The target was a DUF1934 domain-containing protein from Bacillaceae.

Target sequence: MRQTKIPVWIEMNTAITEEDDTEYTTLKAAGTYSANGGLTVVNFTEESEEVGETKTLITITGDKVSIKRSGGFEMKQVFIKNQPTENVYRHPYGTMHMETSTHAMTFSPLTTGSPAELTISYTVTLNQAQSRRHALTLRVQEESNG

Starting binder: LEIDGYEVKIKRPSDPDKIIEEKDLTKKEKKLLKVVAKEAPKVLKKIKNPEAIIIPILAFDIKGAFLFAEDLDTGERQLFIFNDKGKLIN

Predicted starting complex, target first:
Amino acid sequence: MRQTKIPVWIEMNTAITEEDDTEYTTLKAAGTYSANGGLTVVNFTEESEEVGETKTLITITGDKVSIKRSGGFEMKQVFIKNQPTENVYRHPYGTMHMETSTHAMTFSPLTTGSPAELTISYTVTLNQAQSRRHALTLRVQEESNG
Amino acid sequence: LEIDGYEVKIKRPSDPDKIIEEKDLTKKEKKLLKVVAKEAPKVLKKIKNPEAIIIPILAFDIKGAFLFAEDLDTGERQLFIFNDKGKLIN
């Protein structure tokens, strides 16, 4: 009953708002997608000068999303609607803790002719002092098949 | 790199052995370090003979900096964590 990993194109868009100031980021990458028994897994790798190589693993169940990032650091974000969760950034020199409040979360799985789409609306609070609103959209499109 | 008379080294999360020279910093790193540099002396002045490493944190949803300081006389180490507005948060 195990599904094969499907090669995909990933587009992840993030809008981060503090007061009236919004910063937009876009990530495009190749990755893999699999779905089995109500669990969806998306995996991709990104490299940037400031952060280095980062492997991102996104797991999606009916009411929970987890995003793990690993490389020169380890980071885990957990999204559960209407339940505060702890996000952790781990580096050998120290750890940073944040709280995530998830306001809305939707997921449409990958189907023939339709890309998968995950959207998450949430607030991140850093040490009870700095809060930012986030809108994350992940689109997953099957690579073109001859 | 020198900040207000203190020797400060910049490192990236992915390569802890490499010191990044000021000319090689990205625009995002420079913007963050300007903010942290205003605050770093305030914590370093409390250390008798400090040497500091700053690690910019520019991961996805998180922006801030670790300032790792060692007193060269005693070997004691302290971690200061700043957000991207220069506020000490630990």

All structures and binding outcomes below were computed, and none was measured.

## Variant 1: K85R

The binder's loop residue K85 formed a salt bridge with target E18 and lay near the like-charged target R132. Bearing K85R, the binder was predicted to bind with about unchanged strength, and the starting design remained the parent. Arginine kept both the attraction and the repulsion, which probably explains the tie.

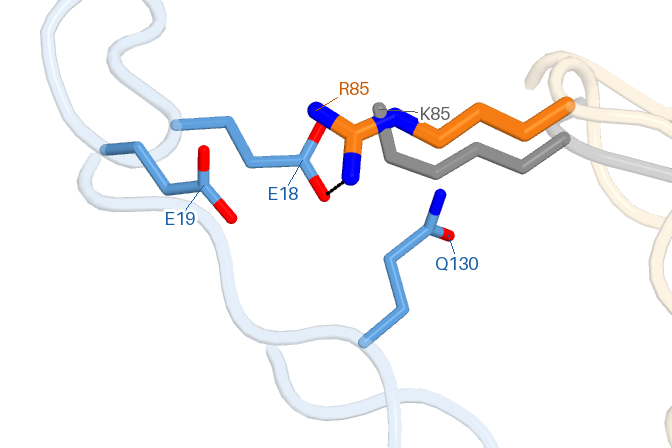
K85R, with the old side chain in gray, the new one in orange, and target E18, E19 and Q130 in blue. These views use one predicted model apiece and draw its polar contacts as dashes; the discussion ignores those that don't recur across predictions.

## Variant 2: D84L

In the same binder loop, D84 hydrogen-bonded to target Q130 and formed a salt bridge with target R132. Carrying D84L, the binder was predicted to bind worse than the parent. Leucine only grazed target E23, suggesting that the loss of a well-placed carboxylate was costly.

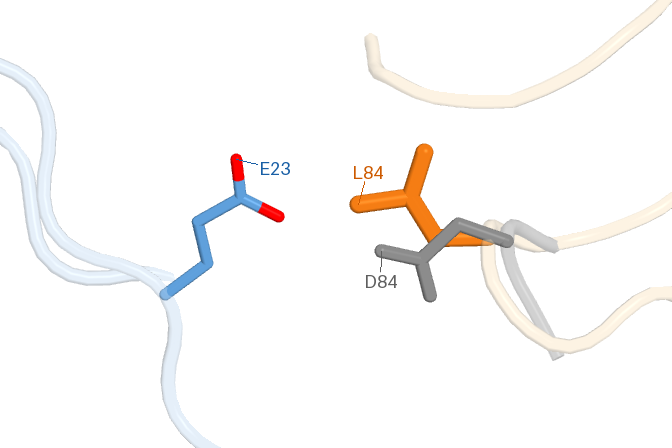
D84L near target E23, with the old binder laid onto the new pose.

## Variant 3: K87Y

The binder's loop residue K87 had no consistent contact with the target. Applied to the parent, K87Y was essentially binding-neutral in the model and was not kept. Tyrosine found no lasting partner either, so the position apparently contributed little.

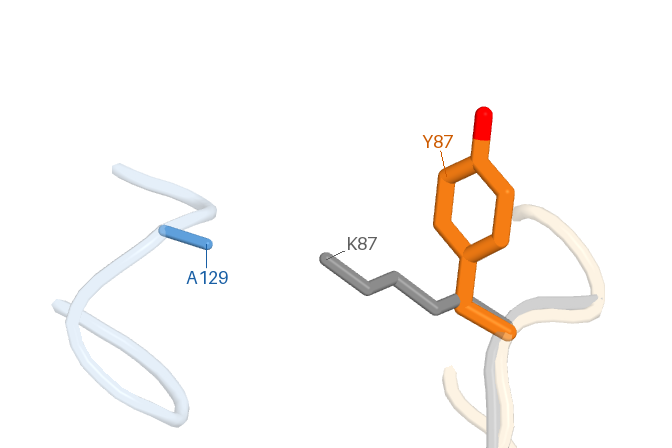
K87Y near target A129.

## Variant 4: D84E

This substitution lengthened binder D84, the partner of target Q130 and R132, by one methylene. With D84E swapped in, the design ended up a far weaker predicted binder. It could not be placed reliably on the target, so no contacts explain the result. Aspartate's reach may have mattered as well as its charge.

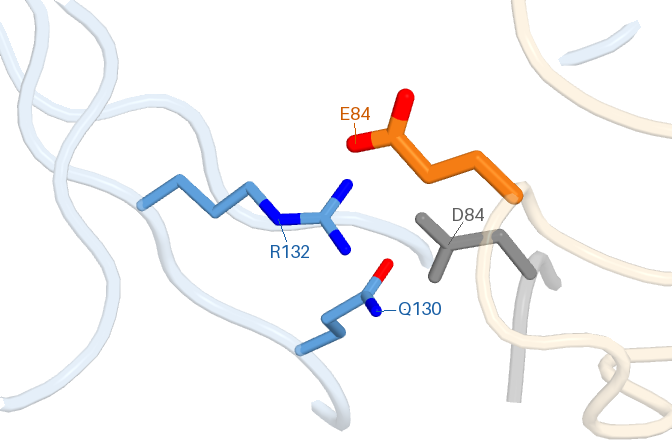
D84E laid onto the earlier design's pose, with target Q130 and R132.

## Variant 5: F66M

F66, on binder strand 4, rested against target Y89, H91, Y93, G94, T95 and M96. Set against the parent, the F66M variant showed inferior predicted binding. Methionine retained much of this patch but lost Y93 and T95. A flexible chain probably covered the surface less well than a flat phenyl ring.

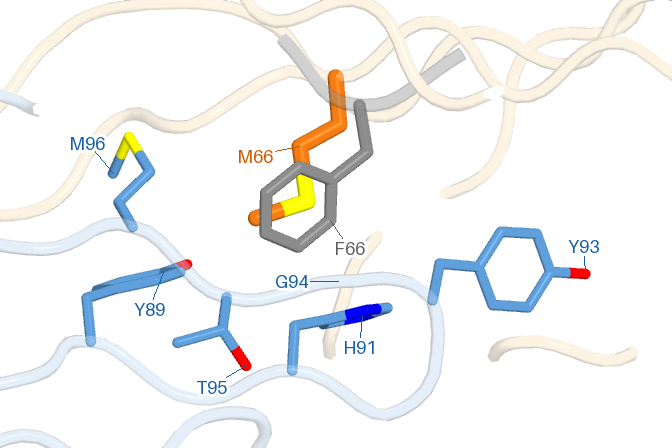
F66M with target Y89, H91 and Y93 through M96.

## Variant 6: R12V

The binder's loop residue R12 touched target E49 and E50, forming a salt bridge with E49 and a hydrogen bond to its backbone. With R12V, the interaction's predicted strength was largely undisturbed, and the parent stayed. Valine made no persistent contact, but binder K11 reached target Y93 and binder S14 reached target V51, perhaps compensating.

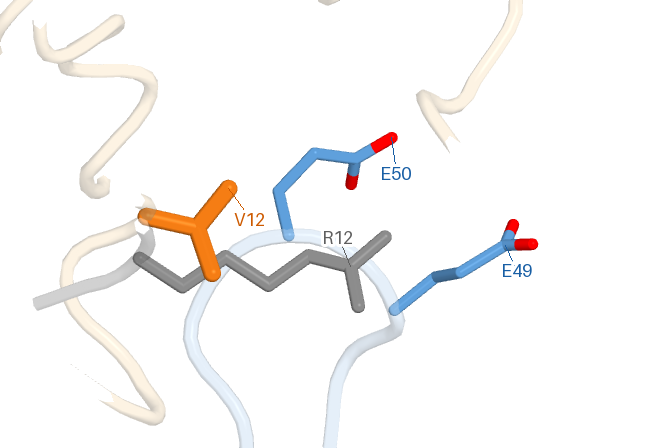
R12V with target E49 and E50.

## Variant 7: A59L

A59, in the binder loop after strand 3, touched target F73 and Y89. Bearing A59L, the binder was predicted to bind more strongly and became the parent. Leucine met the same aromatic rings, probably burying more nonpolar surface. Nearby, binder D61 traded its contacts with target Q77, Y122 and H134 for a salt bridge with R69, which may also have contributed.

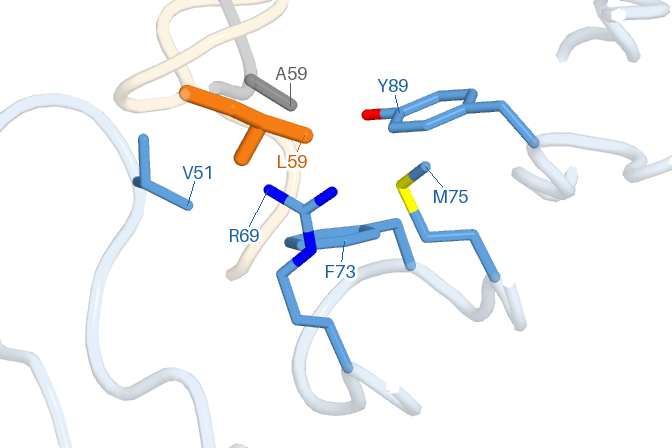
A59L with target V51, R69, F73, M75 and Y89.

## Variant 8: F66A

In the new parent, binder F66 lay against target Y89, G94, T95 and M96. Carrying F66A, the binder bound far worse than the parent in the model. Alanine only brushed target H91, presumably leaving the ring's former patch uncovered.

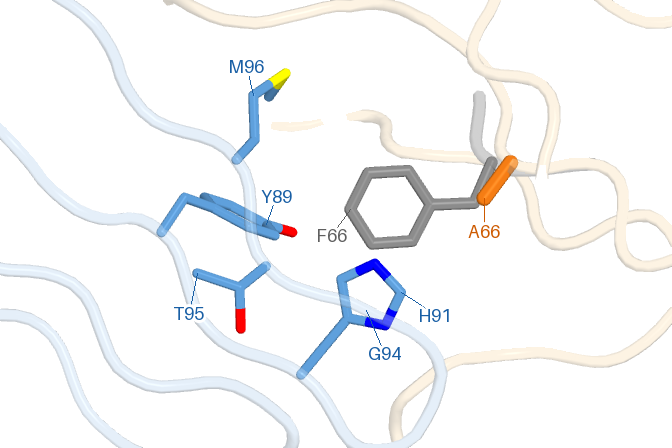
F66A with target Y89, H91, G94, T95 and M96.

## Variant 9: F60Q

The binder's loop residue F60 contacted target M12 and R69. Applied to the parent, F60Q favored predicted binding and was carried forward alongside A59L. Glutamine hydrogen-bonded to the target backbone at M12 and T25 and to the side chains of target T14 and T25. An amide, able to donate and accept hydrogen bonds, likely suited this threonine-rich surface better than a phenyl ring.

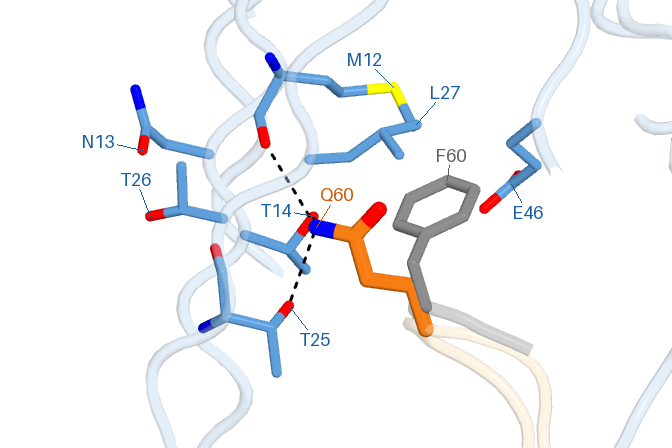
F60Q with target M12 through T14, T25 through L27, and E46.

## Variant 10: F66W

Binder F66 now covered target Y89, H91, G94, T95 and M96. Swapping in F66W gave a weaker predicted binder. Tryptophan retained only M96, while binder I53 and I55 lost target Y93 and H91, respectively. The larger ring seems to have disturbed the surrounding fit.

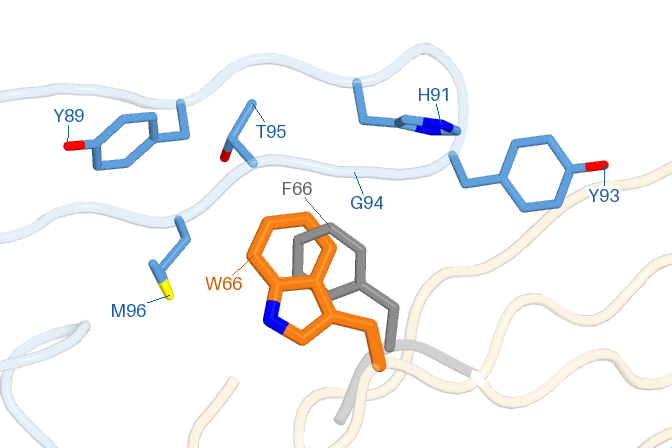
F66W with target Y89, H91 and Y93 through M96.

## Variant 11: E29K

E29, on binder helix 1, sat against target E50, another acidic residue. When the E29K variant was compared with the parent, its computed binding was far inferior. Lysine still touched E50 and hydrogen-bonded to its backbone, but binder R12 lost its salt bridge to target E49 and its packing against E49 and E50. The added positive charge may have displaced that arginine.

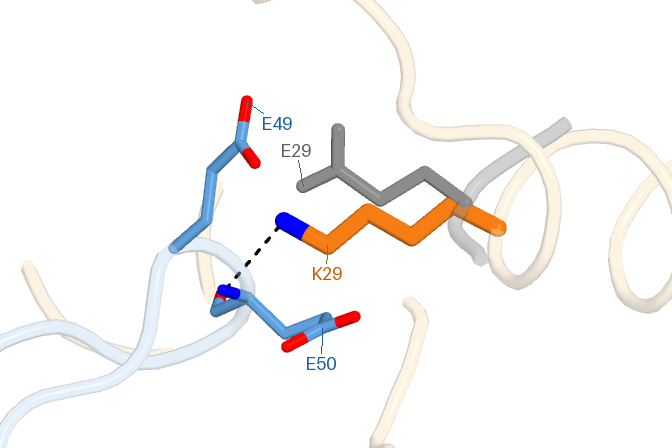
E29K with target E49 and E50.

## Variant 12: N83T

The binder's loop residue N83 hydrogen-bonded to target Q130. With N83T, the modelled interaction was reinforced, and the substitution joined A59L and F60Q in the parent. Threonine leaned against Q130 without that hydrogen bond, and binder Q60 lost its bonds to target M12 and T14. These contacts do not explain the gain.

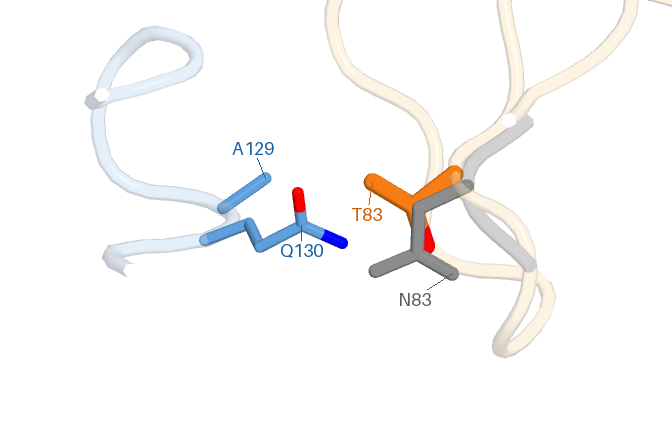
N83T with target A129 and Q130.

## Variant 13: F66S

Binder F66 still spanned target Y89, H91, G94, T95 and M96. Bearing F66S, the binder was expected to bind far less strongly. Serine touched only H91, forming a hydrogen bond that apparently could not replace the ring's broad packing.

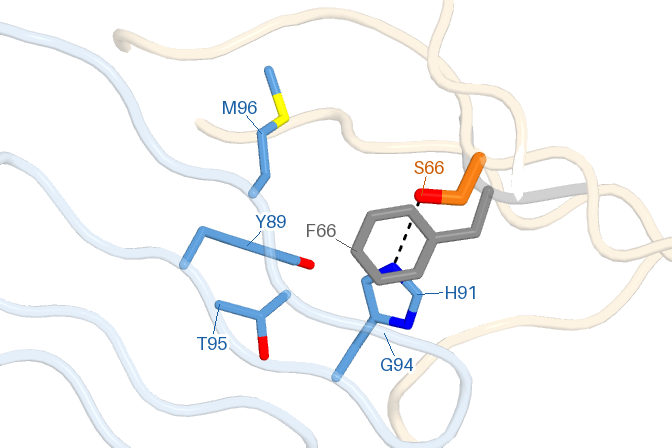
F66S with target Y89, H91, G94, T95 and M96.

## Variant 14: L59K

The binder's loop residue L59 nestled among target V51, F73, M75 and Y89. Carrying L59K, the binder was predicted to bind far worse than the parent. Lysine lost M75 and Y89 and brought its positive charge close to target R69. Repulsion and poorer hydrophobic packing probably acted together.

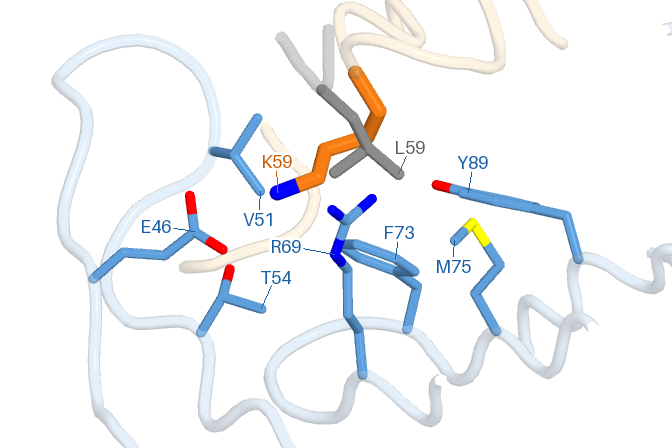
L59K with target E46, V51, T54, R69, F73, M75 and Y89.

## Variant 15: I62Y

I62, in the same binder loop, contacted target M98. Applied to the parent, I62Y strongly disfavored predicted binding. Tyrosine kept M98 and reached target M96 and L126, while binder I57 lost M96. The added contacts do not explain the drop, although the bulky, hydroxyl-bearing ring may have fitted this nonpolar site poorly.

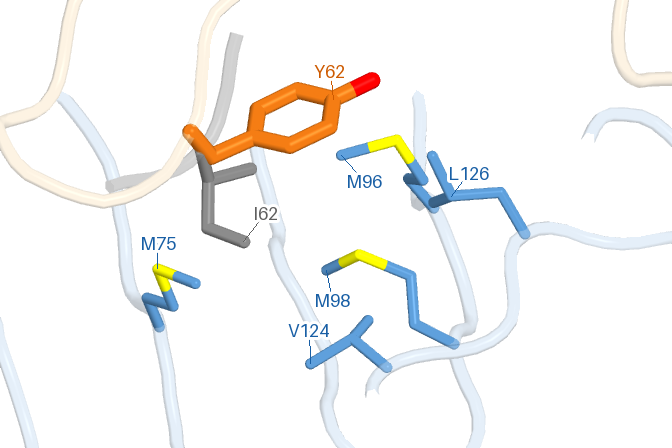
I62Y with target M75, M96, M98, V124 and L126.

## Variant 16: F66W with T83

Tryptophan was tried again in the parent containing T83, where binder F66 met target Y89, H91, G94, T95 and M96. With F66W swapped in, the design ended up a far weaker binder in the model. The indole left target Y89 and M96 for F73 and Y93, and binder I57 also lost Y89 and M96. Extra bulk again appeared to upset neighboring packing.

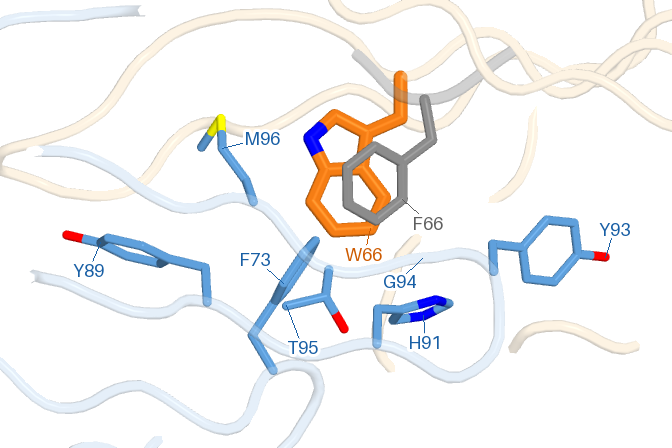
F66W with target F73, Y89, H91 and Y93 through M96.

## Variant 17: I81H

I81, on binder strand 5, lay against target M96. Set against the parent, the I81H variant had far inferior predicted binding. Histidine made no stable target contact, and the backbone hydrogen bonds from binder P13 and I89 to target H91 and N127, respectively, disappeared. A polar ring was probably a poor partner for methionine.

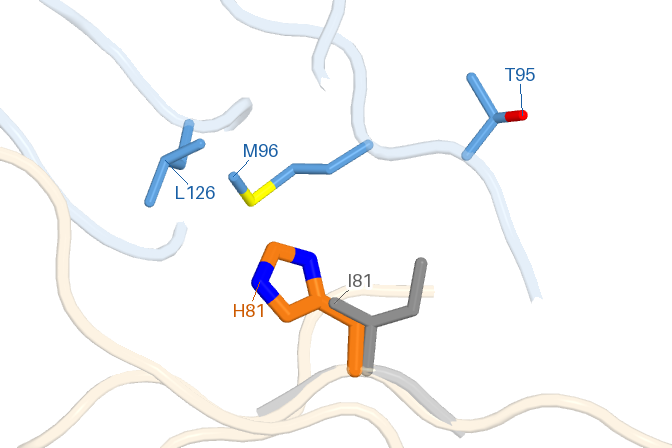
I81H with target T95, M96 and L126.

## The resulting design

The best design carried A59L, F60Q and N83T. It was predicted to bind far better than the starting binder, and its interface was modelled with confidence.

Final sequence: LEIDGYEVKIKRPSDPDKIIEEKDLTKKEKKLLKVVAKEAPKVLKKIKNPEAIIIPILLQDIKGAFLFAEDLDTGERQLFIFTDKGKLIN

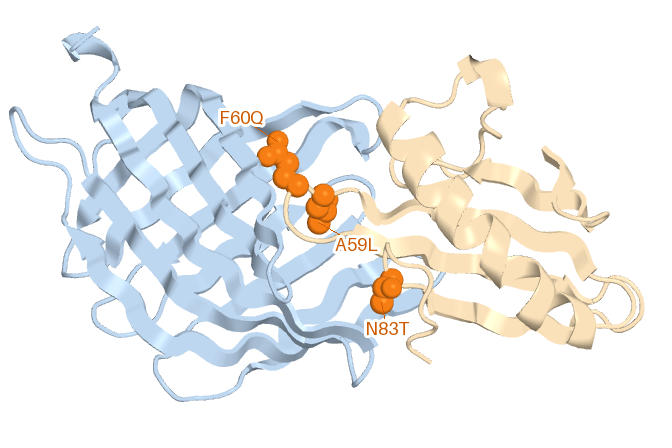
The final complex, with the target in pale blue, the binder in pale orange, and the A59L, F60Q and N83T side chains as orange spheres.

## What the target wants from a binder

The predictions favored a closely fitted hydrophobic center. Binder position 66 did best with phenylalanine against target Y89, H91 and G94 through M96, as smaller, more flexible, polar and larger replacements all lost ground. Leucine suited binder position 59, among target V51, F73, M75 and Y89. Isoleucine was preferred to the polar rings tried at binder positions 62 and 81, facing target M98 and M96.

Around that center, the predictions favored particular polar binder residues: glutamine at 60 near target T25, threonine at 83 beside target Q130, and aspartate at 84 against target Q130 and R132. Binder positions 12, 85 and 87 each tolerated the one substitution tried, without gain.

The models argued against lysine at binder position 59, near target R69, and at 29, despite the adjacent acidic target E50. They also argued against assuming that a similar side chain will serve, since both D84E and F66W preserved the residue's chemical class yet weakened predicted binding.